Sequence variation in a minibinder against a ribonuclease P protein

The target is the ribonuclease P protein component from Microthrixaceae: MPSSQGSRPPVGLTWRLTGRQAFHSLRRAGRKGHSGPVTVISAPSSAARPRVAFALSRKVGTAVTRNLIRRRLRALMSEAEQQGRLPINDYLIVGAPAITTLSYPQLRDHLSAAVRSANRPRSGVAR

The starting design is a minibinder of 64 residues: QEDWYYEYFDEDGELLNLNFEVEFDEKGEVISIIAEKEEGGELSKKQLDEAIDIMKDFMEIVLQ

Structure prediction before any mutation:
């Protein structure tokens, strides 16, 4: 039986990051940004739009809680993409257990900061 | 031991919610990785092999 995890994929969510090669690239070329319980790893991509994967520690809580956090994170990434504020890269979003203590605005602020940090310009040299 | 939840999309685009159980030795090296569907059921050999490889790379990303 399929899960009753809600309707069709959310409107505005048009991408997924998966596959061995994508994660290998994240390991080799990924840059990390951290803010609170949110870590973002960003790596160059040949895709036409951002691709996002989510990983949460199971210490975050129940499946219900993990799904809520995941849905919030996905919504925030979609919002950033729709507003033109999300560079086209591959993203891995990692949530530590303390992520459950954040309000939605606090989560937005931490995710945004982590994304900016992960996408920071390389040191001192124009490309 | 660390336990992780990961959204996995197979080659057909089907969403699979995977739980990973990772076991470490006393030096912090990975001893075993077990991947299973959160809702139950079996993973194909192809799905399992890919999931394990992804988790190995994921662990290197987060543990450094």
């Amino acid at each position: 039986m399929p899960s009753s995890q809600g309707s069709r994929p959310p409107v505005g969510l048009t991408w997924r990051l998966t596959g061995r090669q994508a994660f290998h690239s994240l390991r080799r070329a990924g840059r990390k940004g951290h803010s609170g319980p949110v870590t973002v790893i960003s790596a160059p991509s040949s895709a036409a739009r951002p691709r996002v994967a989510f990983a949460l520690s199971r210490k975050v809580g129940t499946a219900v809680t993990r799904n809520l956090i995941r849905r919030r994170l996905r919504a925030l990434m979609s919002e950033a993409e729709q507003q033109g504020r999300l560079p086209i890269n591959d993203y891995l979003i990692v949530g530590a257990p303390a992520i459950t203590t954040l309000s939605y605005p606090q989560l937005r602020d931490h995710l945004s900061a982590a994304v900016r940090s992960a996408n920071r310009p390389r040191s001192g040299v124009a490309r | 031991q660390e336990d992780w939840y990961y959204e996995y999309f197979d080659e057909d685009g089907e969403l699979l919610n995977l739980n990973f159980e990772v076991e470490f030795d006393e030096k912090g090296e990975v001893i075993s990785i077990i991947a299973e569907k959160e809702e139950g059921g079996e993973l194909s050999k192809k799905q399992l092999d890919e999931a394990i490889d992804i988790m190995k790379d994921f662990m290197e990303i987060v543990l450094q």

The site on the target includes a strand running through F54, A55 and L56, with I41, L92 and V94 on other strands. Target helices contribute R20, F23, H24 and R27 in one stretch and R66, R70 and R74 in another, and a loop supplies R16 through G19. The surface thus combines nonpolar side chains with abundant positive charge.

All structures and binding changes described here are computed for each variant, not measured. Each design is made from the running best and compared with it. At first this is the starting design, which cannot be placed on the target with confidence.

The first design carries D49Y, in the binder's helix, where D49 has no assignable contacts. With D49Y installed, the design is predicted to be an inferior binder. Its placement remains uncertain, so contacts cannot explain the result, although losing a negative charge may be unhelpful against so basic a target. D49 stays.

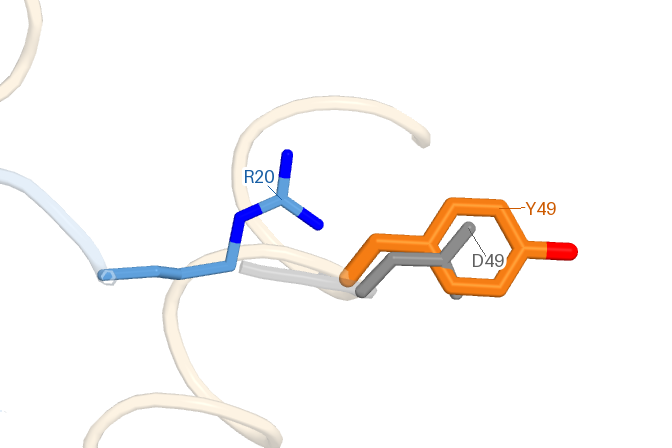
D49Y is shown with target R20, with the old side chain in gray, the new one in orange and the target in blue. The close-ups each come from a single predicted structure, whose polar contacts are dashed; some don't hold up in repeat predictions, and the text doesn't count them.

W4S replaces a large aromatic residue in the binder's first strand with a small polar one. The partners of W4 are undefined in the starting design. This mutation is predicted to disfavor binding to the target. No reliable complex emerges to show why, though the loss of nonpolar surface is a possible cause.

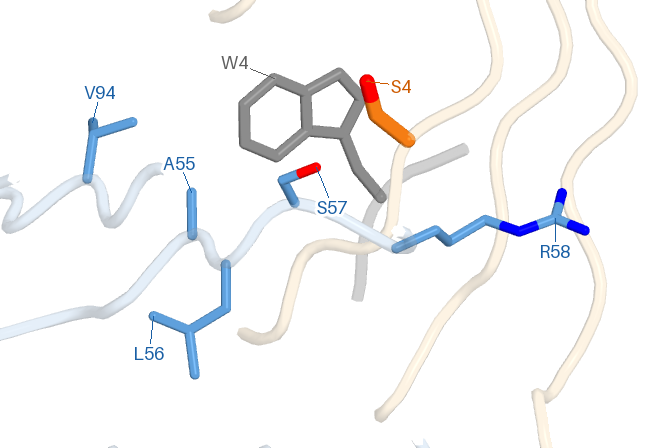
W4S is shown with target A55, L56, S57, R58 and V94.

W4A shortens the same tryptophan, still without known partners, to a methyl group. The mutant is classed, by prediction, as affinity-reducing, and it too lacks a dependable placement. Since polar serine and nonpolar alanine both fall short, the size of the ring probably matters. W4 is retained.

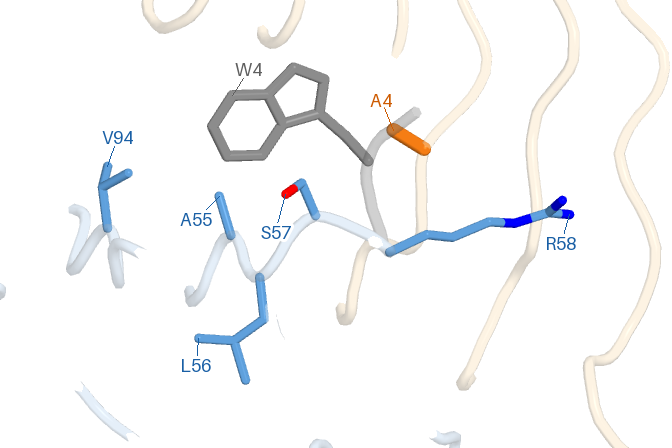
W4A is shown with target A55, L56, S57, R58 and V94.

Y5N exchanges the next strand residue, a tyrosine whose contacts are likewise unresolved, for a small amide. Against the target, the Y5N variant is predicted to perform better than the running best. The binder now takes a well-defined position. Its N5 forms a backbone hydrogen bond with the backbone of target L56, rests against target R66 and hydrogen bonds to target R70. A compact, neutral polar group seems to fit among these arginines better than a ring. Y5N is carried forward.

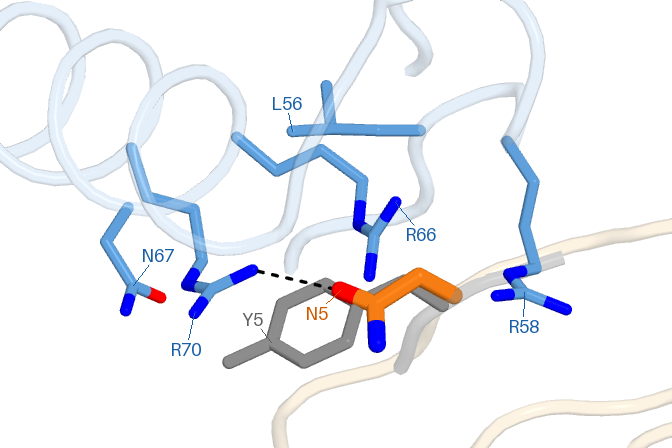
Y5N is shown with target L56, R58, R66, N67 and R70.

N5R puts a long, positive side chain in place of the asparagine that touches target L56, R66 and R70. With N5R installed, the design is expected to be a far inferior binder. The complex can no longer be modelled with confidence. Repulsion from the target's arginines is a likely cause, perhaps compounded by bulk, and N5 stays.

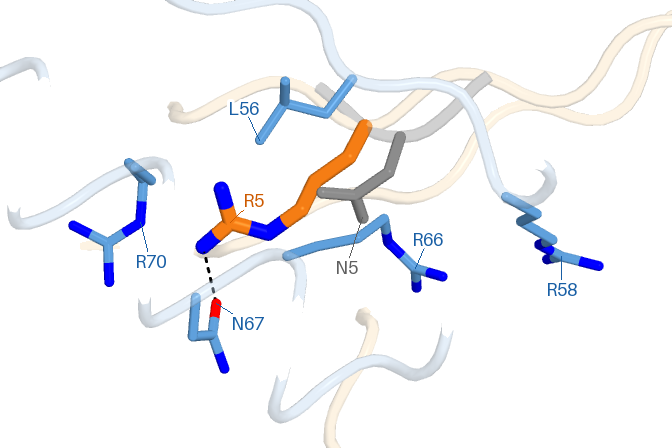
N5R is shown with target L56, R58, R66, N67 and R70.

D57V alters the binder's helix, where D57 lies against target F23, H24 and R27, with a hydrogen bond to H24 and a salt bridge to R27. Within this binding region, D57V is computed to disfavor binding. Valine touches the same residues but makes neither polar interaction. Binder Y6 gains contact with target A53 and F54, which apparently does not repay the loss. D57 is kept.

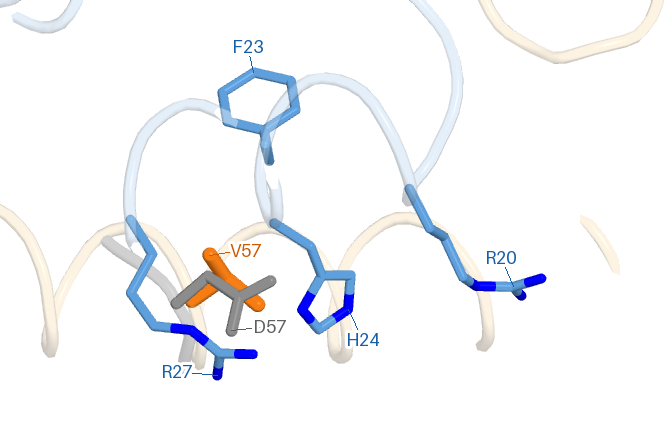
D57V is shown with target R20, F23, H24 and R27.

N5E introduces a negative charge where the binder's asparagine pairs with target L56 and meets R66 and R70. The predicted classification of this mutant is affinity-reducing. Glutamate keeps the backbone bond and forms salt bridges with target R66 and R70, while binder E38 gains one with target R58. However, binder E7 loses its backbone hydrogen bond to target F54, and binder Y6 loses contact with target A55. The longer side chain may win its charge pairs at the expense of strand pairing, so N5 remains.

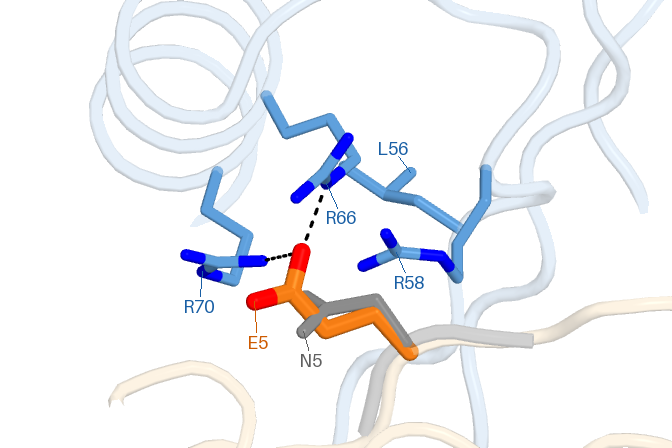
N5E is shown with target L56, R58, R66 and R70.

D53E lengthens an acidic residue in the binder's helix that touches target R20 and forms a salt bridge with it. The D53E variant is predicted to perform on par with the running best. Glutamate still touches R20 but loses the bridge, which suggests that this particular charge pair contributes little. The mutation is not adopted.

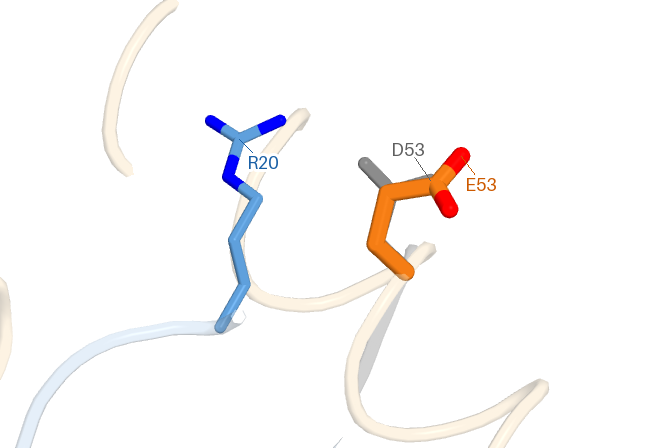
D53E is shown with target R20.

I61L changes the branching of a side chain near the end of the binder's helix. I61 sits against target L26, R27 and I41, and its backbone hydrogen bonds to target K32. With I61L installed, the design is expected to be an equivalent binder. Leucine preserves these interactions, although binder D57 loses contact with target F23. The patch appears to accept either isomer, and I61 stays.

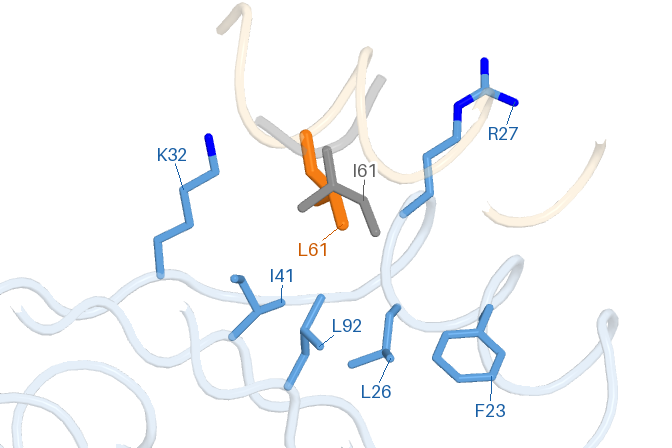
I61L is shown with target F23, L26, R27, K32, I41 and L92.

E60K reverses the charge of a binder helix residue that leans on target R27. This mutation has a neutral predicted influence on binding. Lysine still touches R27, now bringing like charges together, and binder D53 no longer rests against target R20. The contacts do not explain why this costs so little, though a flexible, exposed side chain may soften the repulsion. E60 is retained.

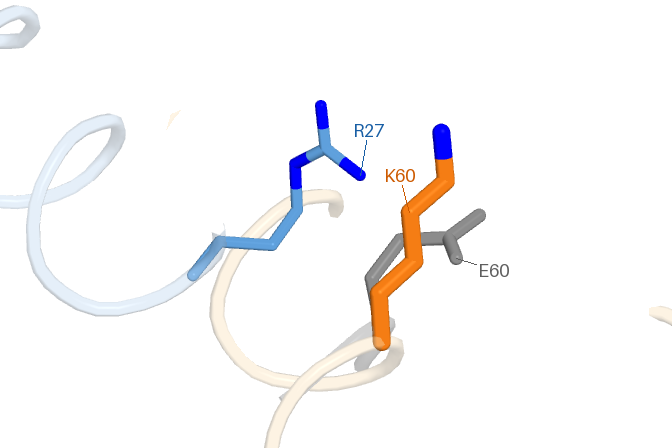
E60K is shown with target R27.

E7Y places an aromatic ring in the binder's first strand. E7 pairs with the backbone of target F54, lies along target R70 and forms salt bridges with R70 and R74. The mutant is classed as strongly affinity-reducing in the prediction, and its position on the target becomes uncertain. Tyrosine cannot replace the charge pairs, which probably help anchor the strand. E7 stays.

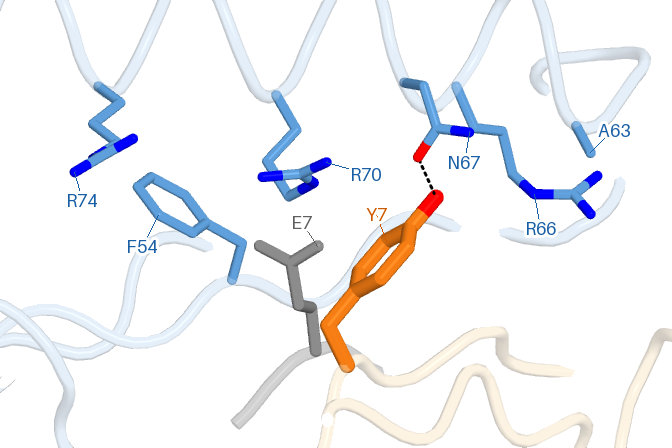
E7Y is shown with target F54, A63, R66, N67, R70 and R74.

Y6L substitutes a smaller, aliphatic residue for the strand tyrosine that contacts target F23, A55 and L92. Against the target, the Y6L variant is predicted to perform far better than the running best. Leucine keeps F23 and A55 and gives up L92. Elsewhere, binder F9 gains a backbone hydrogen bond with target G19, while binder E50 meets G19 and hydrogen bonds to the backbone of target R20. The smaller residue plausibly lets both strand and helix settle closer to the target. Y6L joins Y5N in the running best.

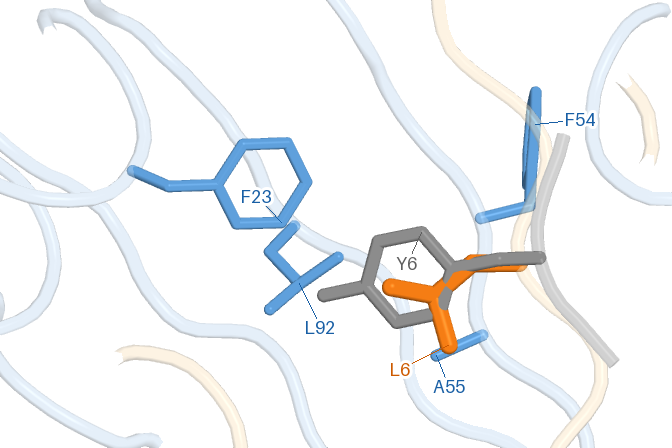
Y6L is shown with target F23, F54, A55 and L92.

N5W puts an indole ring where the binder's asparagine engages target L56, R66 and R70. With N5W installed, the design is predicted to be an inferior binder. Tryptophan keeps the backbone bond and spreads over target F54, A55, L56 and R70. Binder E38 gains a salt bridge to R70, and binder I61 reaches target L92. Yet binder E7 loses its packing and salt bridge with R70, and binder W4 leaves target A55. The ring seems to displace its neighbors from more useful interactions, and N5 is kept.

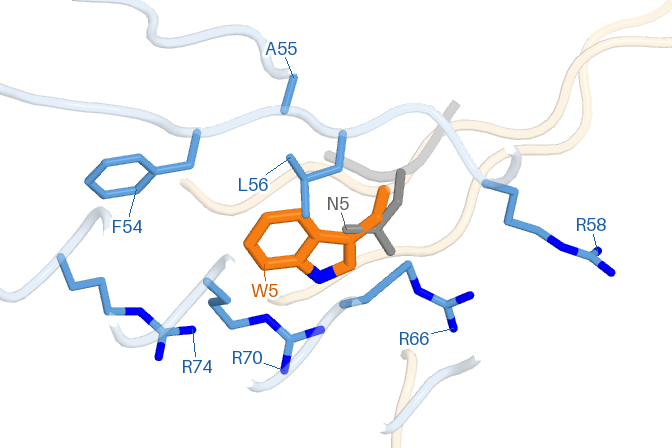
N5W is shown with target F54, A55, L56, R58, R66, R70 and R74.

F9E makes a nonpolar residue of the binder's first strand acidic. F9 rests on target R16 and pairs with the backbone of target L17 and G19. Within this binding region, F9E is computed to favor binding. Glutamate preserves those interactions, adds a salt bridge to R16, and touches and hydrogen bonds to target T18. Binder L15 also comes against R16. A carboxylate appears to complement this polar loop better than a phenyl ring, and the running best becomes Y5N+Y6L+F9E.

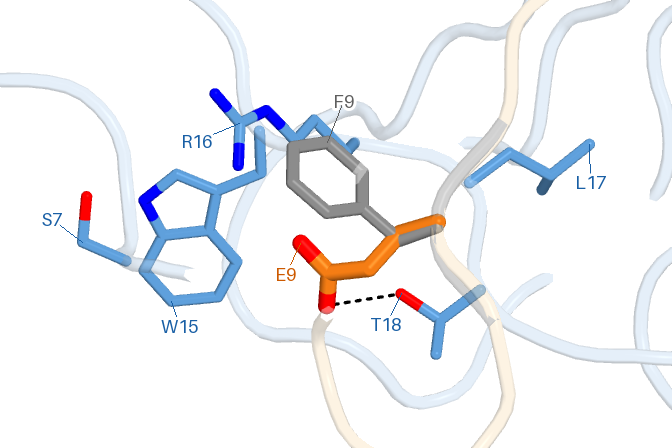
F9E is shown with target S7, W15, R16, L17 and T18.

V62I enlarges a residue at the end of the binder's helix that only grazes target K32 and V94. The predicted classification is affinity-neutral. Isoleucine makes only marginal contact with K32, so the position is probably too peripheral for an extra carbon to matter. V62 stays.

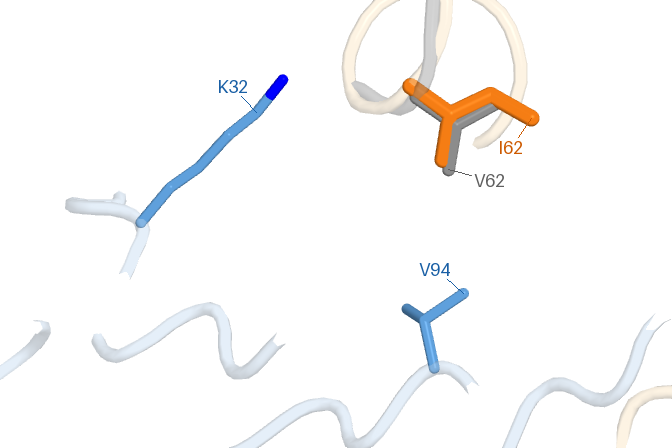
V62I is shown with target K32 and V94.

I54V trims a binder helix residue that lies against target R20 and F23. The I54V variant is expected to perform worse than the running best. Valine keeps F23 but no longer reaches R20. Binder L6 picks up contact with F23, which had lapsed in the running best, while binder E9 loses its hydrogen bond to target T18. Isoleucine likely fills this space more completely, and it is retained.

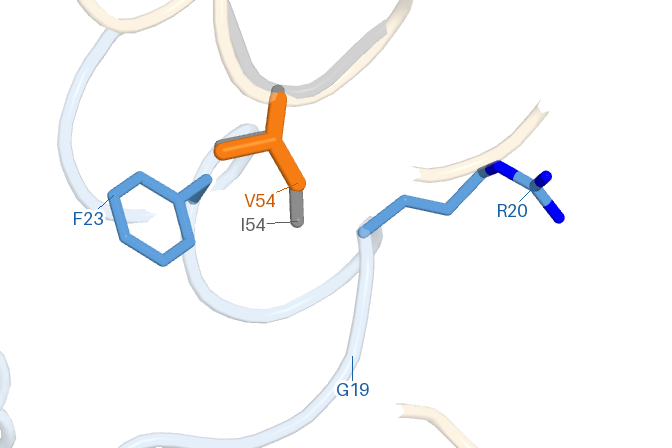
I54V is shown with target G19, R20 and F23.

The best design overall is Y5N+Y6L+F9E, which has a confidently modelled interface and is predicted to bind far better than the start. Its sequence is: QEDWNLEYEDEDGELLNLNFEVEFDEKGEVISIIAEKEEGGELSKKQLDEAIDIMKDFMEIVLQ

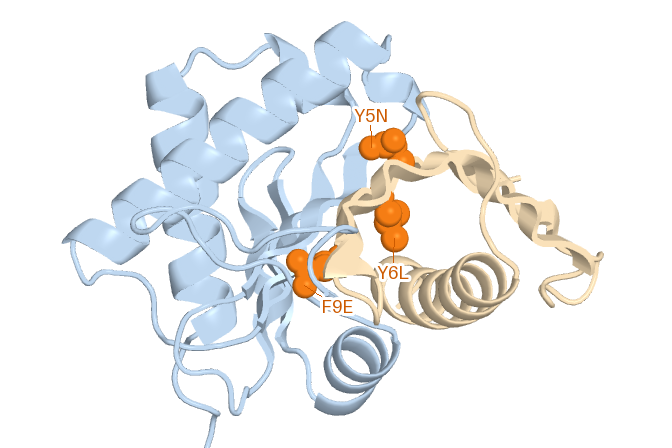
The final complex is shown with the target in pale blue, the binder in pale orange and the side chains changed by Y5N+Y6L+F9E as orange spheres.

Against this target, the predictions favor a binder strand whose backbone pairs with target R58, L56 and F54 through positions 3, 5 and 7, and with target L17 and G19 through position 9. Along that strand they favor tryptophan at 4, lying over target A55 and V94, a compact neutral amide at 5, and leucine rather than tyrosine at 6. Glutamate is preferred at 7, facing target R70 and R74, and at 9, facing target R16 and T18.

On the binder's helix, the predictions favor isoleucine at 54 against target R20 and F23, and aspartate at 57 beside target H24 and R27. Isoleucine and leucine serve alike at 61, and positions 53, 60 and 62 tolerate the substitutions tried. The changes to avoid are shrinking 4 or 54, placing bulk or either charge at 5, and exchanging the acids at 7, 49 or 57 for hydrophobic residues. Acidic side chains generally suit this arginine-rich surface, but an added salt bridge appears to improve predicted binding only when the strand pairing and neighboring contacts survive it.